Substitutions in a minibinder against an Rrf2 family transcriptional regulator

Target, an Rrf2 family transcriptional regulator: MRITTKGRYALRAVSQLAANYTDKPISIRELAEMEDLSPEFLEQIFYKLRKAGLINSTRGPGGGFSLNRPPEEISITEIFDAVGEGMNLAPCAVEGTNPCNHPGCITHSVWVKASDHLKEYFSNISIKDIVEANPVKV

Starting binder: DEEEFLKRKFGGLIYELAEKYRDEFKRYEERGESDLLQKALRNAMEDFRNLLRSNGVSDDDDSIAFLMSQFYDALMELAAQ

A model of the two together, with the target as the first chain:
Amino acid sequence: MRITTKGRYALRAVSQLAANYTDKPISIRELAEMEDLSPEFLEQIFYKLRKAGLINSTRGPGGGFSLNRPPEEISITEIFDAVGEGMNLAPCAVEGTNPCNHPGCITHSVWVKASDHLKEYFSNISIKDIVEANPVKV
Amino acid sequence: DEEEFLKRKFGGLIYELAEKYRDEFKRYEERGESDLLQKALRNAMEDFRNLLRSNGVSDDDDSIAFLMSQFYDALMELAAQ
Repeated sequence: MRITTKGRYALRAVSQLAANYTDKPISIRELAEMEDLSPEFLEQIFYKLRKAGLINSTRGPGGGFSLNRPPEEISITEIFDAVGEGMNLAPCAVEGTNPCNHPGCITHSVWVKASDHLKEYFSNISIKDIVEANPVKV
Repeated sequence: DEEEFLKRKFGGLIYELAEKYRDEFKRYEERGESDLLQKALRNAMEDFRNLLRSNGVSDDDDSIAFLMSQFYDALMELAAQ
């Protein structure tokens, strides 16, 4: 298991929105330049974040995106869930259909509990915590 | 529903094109080659827009955002396998 560009790029983008929470909305173009990320990735990430209700869009000149809630109310887990970043350490820890068909597997609970610990860790970190620990350079 | 119709109409084309890019995407993701990964996504998205135009979907069509999201999801899913 590895945290992929979906989660990493989403956290960087949301952290920029949080650092400018009370400022004007930020466009995809501006964010792409600030973070040195492709607009194509950001468009897809923001599509999912908006569908999840984590960001708002504003049309027209001076428009862009802004957080829907204060940064202290948004966890890393919420961002990962919105963009589909999996936090399971093994296939058998995935909620839903269990792909493992080994009855009596003695290691199954190990992977489930470890995955739950990872999810809990991210659930206790807010975007405000990230921004305050790592001030955004302008 | 309109989204289900679009999935049925374009689903095969989406996955066929995503298969073209899946190995490159997987390789760059696993190696942490961020610049190459971002360029690969740009190229894949351009190819899909061209495919949509060839199938009568203009750049201004209201369905573009949904279709691009479906292609992105397919690419990410295939690259993760």

All structures and binding outcomes here are computed predictions, not measurements.

With the starting binder as the template, what follows from L to A at position 41 (helix 2) plus Y to F at position 72 (helix 3)?

Result: The predicted effect is positive, and this variant becomes the template. The smaller A41 still touches target F41 but leaves target E40. F72, lacking the hydroxyl, stays against target F41 and Q44 and trades target K48 for K6. The pair may fit better around the target's aromatic ring, though neither substitution can be credited alone.

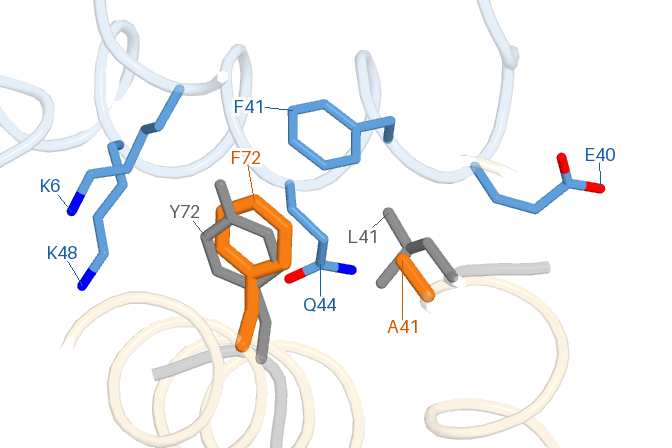
Y to F at position 72 and L to A at position 41, with old side chains gray, new ones orange, and target K6, E40, F41, Q44 and K48 blue. Each close-up shows one of several predicted models, with close polar atoms joined by dashes; the text follows the consensus of the predictions, so the two can differ.

What does Q to F at position 38, in helix 2, do?

Result: It has a negative predicted effect. Binder Q38 hydrogen-bonds to the backbone of target S38. The ring lies against target T5, Y9, S38 and F41 but cannot make that bond, which may explain the loss.

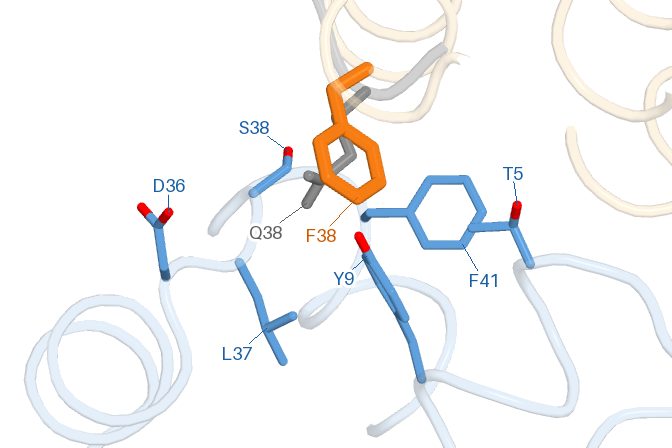
Q to F at position 38, with target T5, Y9, S38 and F41.

How does helix 3 take S to T at position 69 with A to N at position 80?

Result: The prediction is negative. T69 adds a hydrogen bond to target Q44 but loses one to target K48, while N80 bonds to target R2. Elsewhere, binder S34 leaves target R8 and Y9. The losses may outweigh the gains, but the two substitutions cannot be separated.

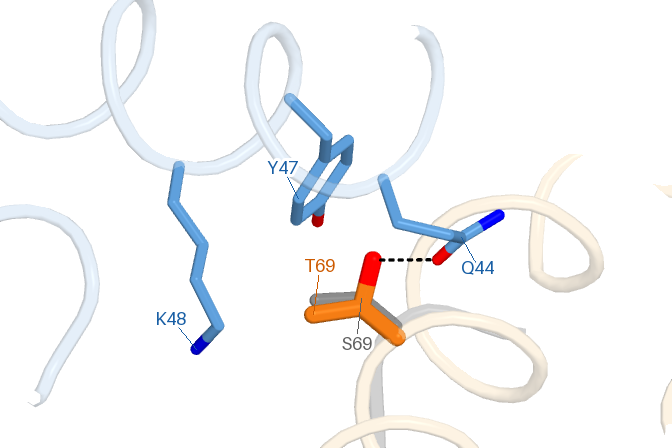
S to T at position 69, with target Q44, Y47 and K48.

What about L to F at position 37, in the binder's helix 2?

Result: The modelled effect is negative. Both side chains touch target T5 and F41, but binder S34 loses target R8 and Y9, and binder Q38 loses target F41. The bulkier ring may displace its neighbours.

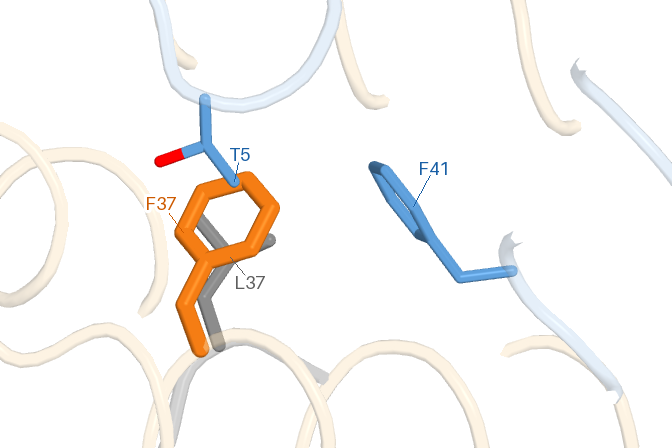
L to F at position 37, with target T5 and F41.

What comes of E to D at position 30 (helix 1) with F to M at position 72 (helix 3)?

Result: Together they have a negative predicted effect. D30 gains a salt bridge with target R2, while M72 keeps target F41 and Q44 but loses K6. A flexible chain may fill this site less well than a ring, although neither change is tested alone.

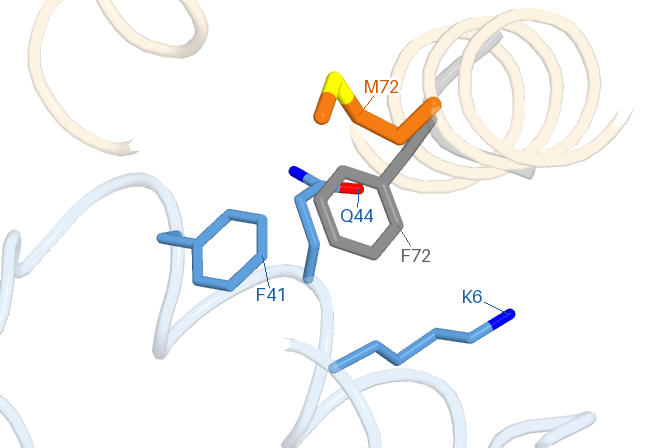
F to M at position 72, with target K6, F41 and Q44.

How does S to K at position 34, in helix 2, fare?

Result: The computed effect is negative. Serine hydrogen-bonds to target T5 and R8 and touches Y9, whereas lysine forms a salt bridge with target D36. The new charge pair apparently cannot replace those short polar contacts.

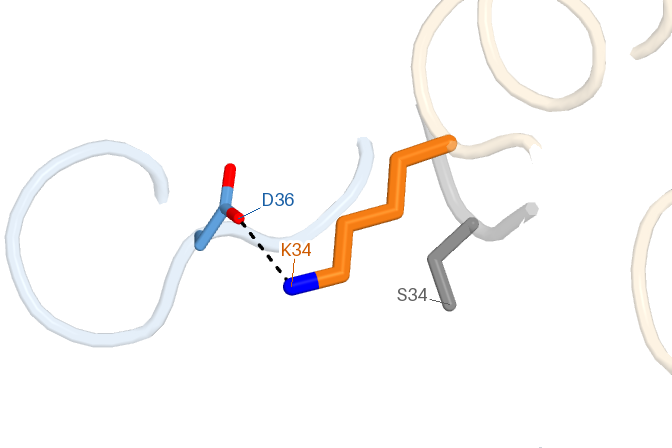
S to K at position 34 near target D36, with the old binder overlaid on the new pose.

What happens with R to F at position 42, in helix 2?

Result: The predicted effect is neutral, and the template stays. Phenylalanine still rests against target E40 without arginine's salt bridge, suggesting that this bridge adds little.

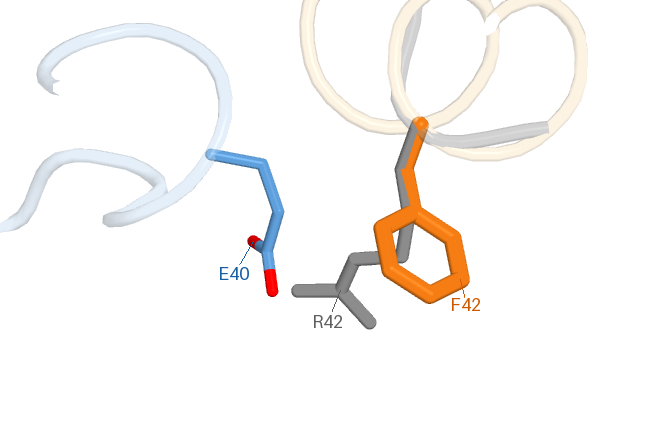
R to F at position 42, with target E40.

What does R to T at position 31, in helix 1, do?

Result: A positive predicted effect makes this variant the template. Neither residue has a lasting contact with the target, so direct contacts do not explain the gain. Elsewhere, binder S34 gains hydrogen bonds to target D36, binder F25 meets target F41, and binder E29 loosens from target T4 and T5.

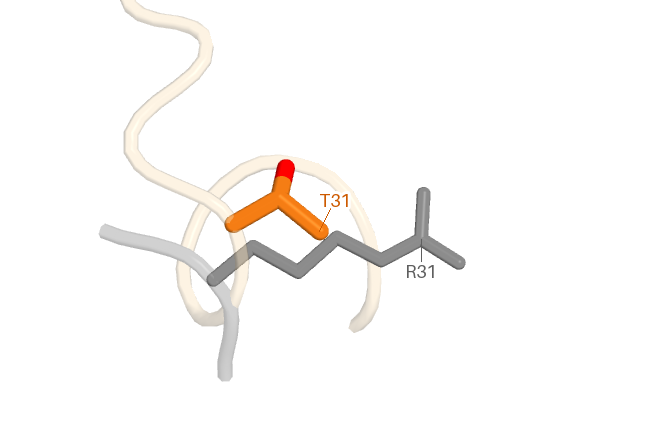
R to T at position 31, with the old binder overlaid on the new pose.

How does helix 2 take M to R at position 45?

Result: The predicted effect is strongly negative. Methionine's contact with target F41 gives way to salt bridges with target E40 and E43, and binder S34 and Q38 each lose a hydrogen bond to target D36. This site seems to suit a nonpolar chain despite the nearby acids.

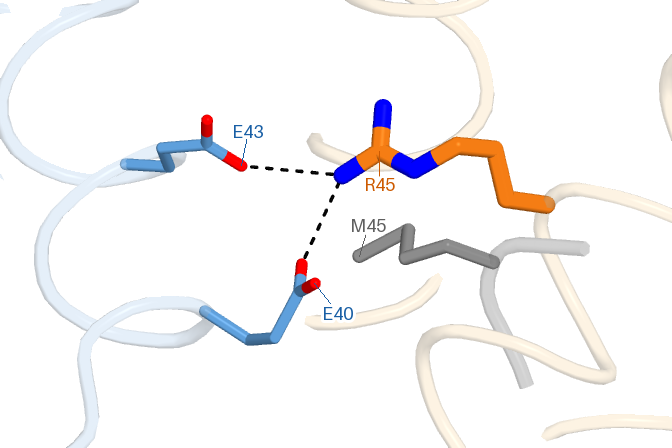
M to R at position 45 near target E40 and E43, with the old binder overlaid on the new pose.

What follows from Q to F at position 38 (helix 2) plus S to A at position 63 (helix 3)?

Result: The prediction is strongly negative. F38 touches only target S38, giving up glutamine's hydrogen bond to target D36, and the binder shifts on the target. Position 63 has no stable contact either way. The earlier single substitution makes F38 the likelier cause.

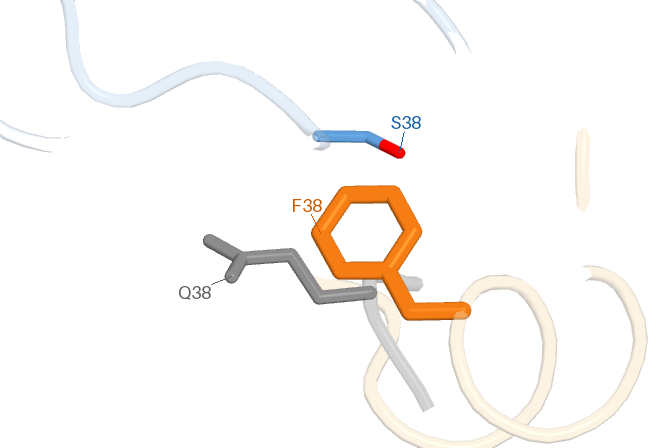
Q to F at position 38 near target S38, with the old binder overlaid on the new pose.

How does S to K at position 34 fare on the template carrying T31?

Result: Its modelled effect is strongly negative. Serine now hydrogen-bonds to both the backbone and side chain of target D36. Lysine offers a salt bridge instead, but is probably too long to reproduce that close fit.

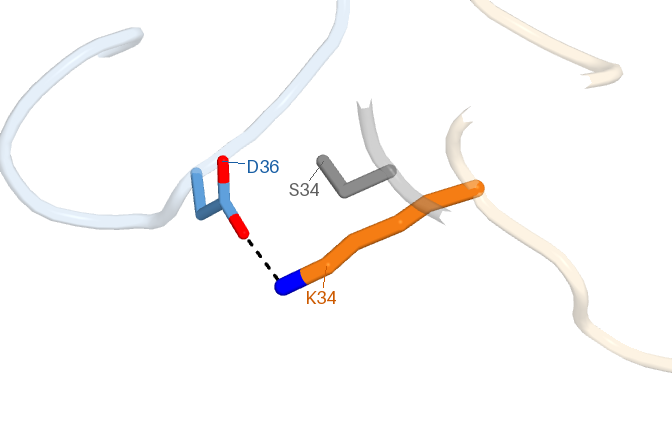
S to K at position 34, with target D36.

What about Q to E at position 70, in helix 3?

Result: The prediction is essentially unchanged, so the substitution is not kept. Neither side chain steadily touches the target, which plausibly makes the added charge unimportant.

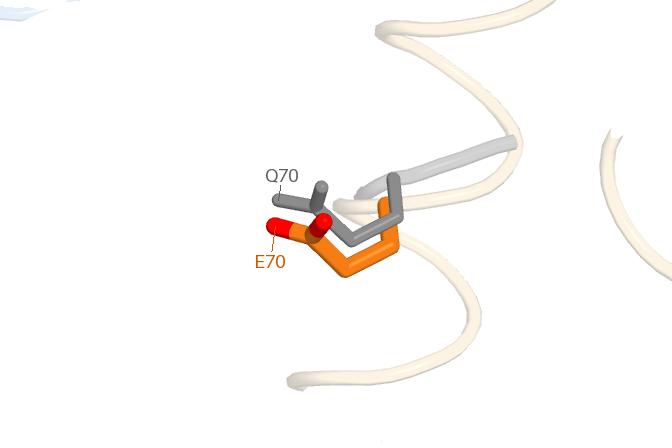
Q to E at position 70 in close-up.

What comes of M to S at position 76, in helix 3?

Result: A negative effect is predicted. Methionine lies against target T5, K6 and F41, while serine holds none of them and the binder changes position. A long nonpolar chain likely helps anchor this helix.

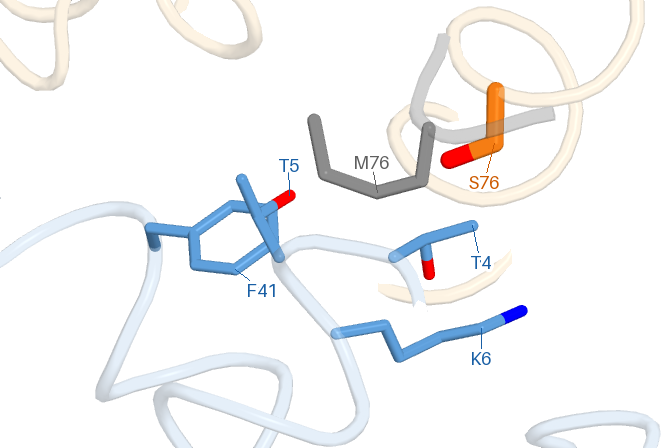
M to S at position 76, with target T4, T5, K6 and F41.

What does Q to E at position 38, in helix 2, do?

Result: The computed effect is strongly negative. Glutamine hydrogen-bonds to target D36 and sits against target L37 and S38, whereas glutamate only grazes target S38 and P39. Though similar in size, it lacks the amide's hydrogen bond donor and is probably repelled by the aspartate.

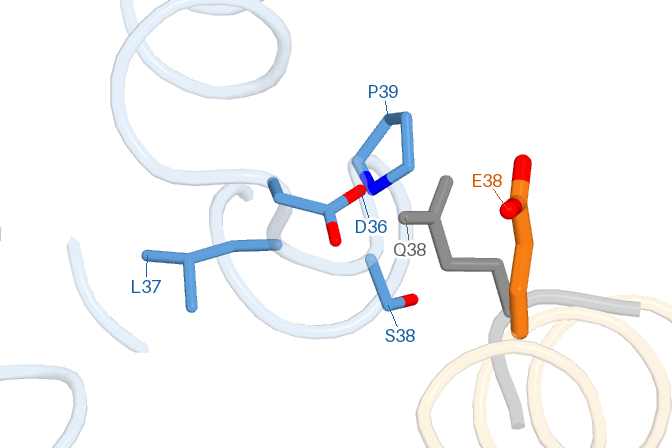
Q to E at position 38, with target D36, L37, S38 and P39.

How does helix 3 take D to Y at position 73?

Result: The predicted effect is strongly negative. Aspartate forms salt bridges with target K6 and K48, which neutral tyrosine cannot do. Their loss is a likely cause, but the variant cannot be placed reliably on the target, so its contacts are unknown.

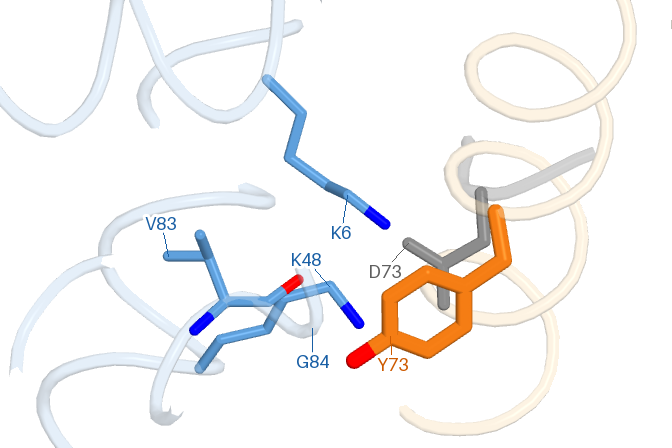
D to Y at position 73 near target K6, K48, V83 and G84, with the variant overlaid on the template's pose.

What happens with F to I at position 25, in helix 1?

Result: The prediction is positive, and the variant takes over as the template. Isoleucine only brushes target F41, where phenylalanine made fuller contact, and binder M45 moves from that ring to target Q44. Reduced crowding is possible, but the contacts give no clear explanation.

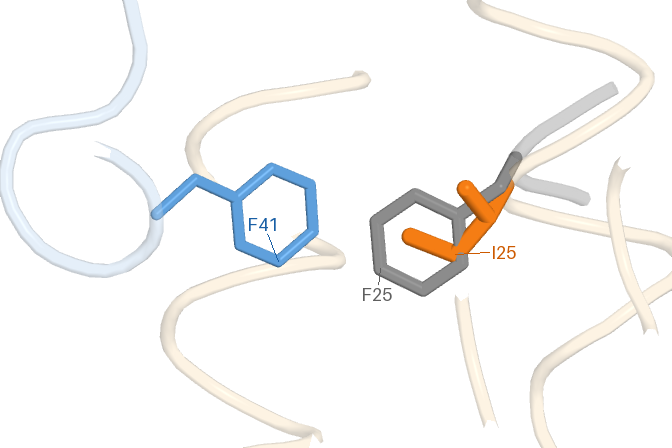
F to I at position 25, with target F41.

With I25 in the template, what does Q to F at position 38 do?

Result: It has a strongly negative predicted effect. The ring touches target D36, L37 and S38, but the hydrogen bond to that aspartate is gone. Packing alone again appears insufficient.

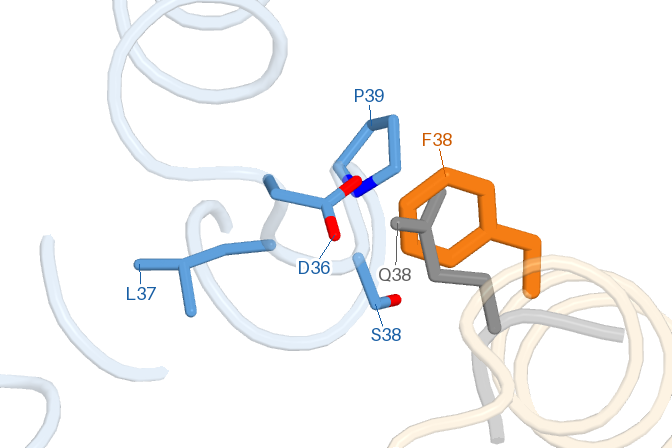
Q to F at position 38, with target D36, L37, S38 and P39.

What follows from combining M to R at position 45 with Q to E at position 70?

Result: The modelled effect is strongly negative. R45 exchanges methionine's packing against target E40 and Q44 for a salt bridge with target E43. The binder moves and loses hydrogen bonds to target D36, while E70 makes no lasting contact. The earlier single substitutions point to R45 as the cause.

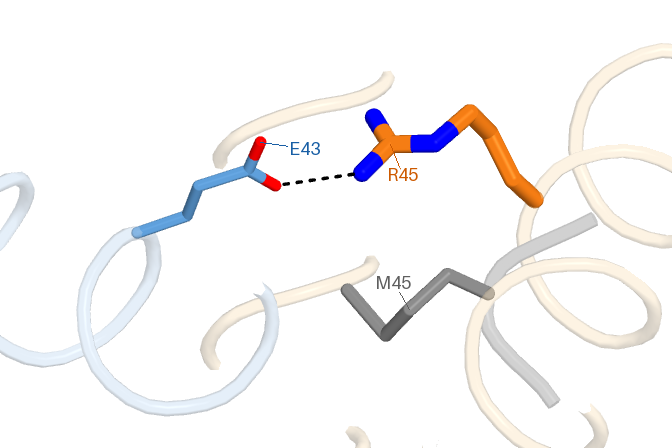
M to R at position 45 near target E43, with the old binder overlaid on the new pose.

How does S to K at position 34 fare on the template carrying I25?

Result: The predicted effect is negative. A salt bridge again replaces serine's hydrogen bond to target D36, supporting the inference that a short polar side chain fits better here.

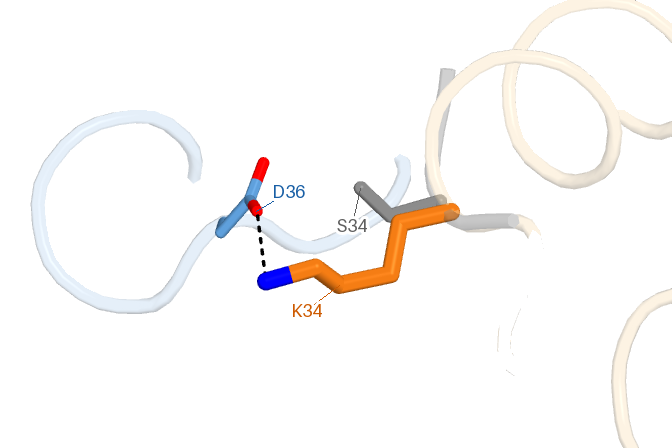
S to K at position 34, with target D36.

The best design overall carries F to I at position 25, R to T at position 31, L to A at position 41 and Y to F at position 72. Relative to the start, the predicted effect is strongly positive, and the interface is modelled with confidence.

Final binder: DEEEFLKRKFGGLIYELAEKYRDEIKRYEETGESDLLQKAARNAMEDFRNLLRSNGVSDDDDSIAFLMSQFFDALMELAAQ

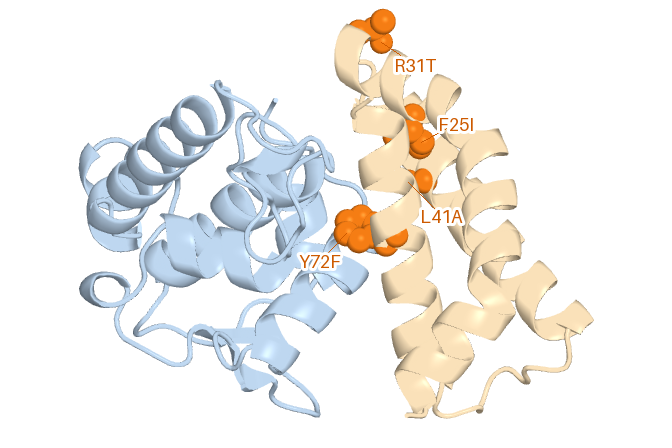
The final complex, with the target pale blue, the binder pale orange and the substituted side chains as orange spheres.

The predictions favor a binder that meets the target's D36 to S38 loop with neutral hydrogen-bonding side chains: serine at position 34 and glutamine at 38. They also favor aspartate at binder position 73, pairing with target K6 and K48. Around target F41 and Q44 they prefer nonpolar contacts from binder M45 and M76 and from A41 and F72, which were introduced as a pair. Nearby, binder I25 and L37 do better than phenylalanine. Threonine helps at binder position 31 without a direct contact, while positions 42 and 70 tolerate the changes tried.

In the binder, the predictions argue against lysine at 34, phenylalanine or glutamate at 38, arginine at 45, tyrosine at 73 and serine at 76. In particular, they do not reward a new salt bridge that costs a close hydrogen bond or nonpolar packing.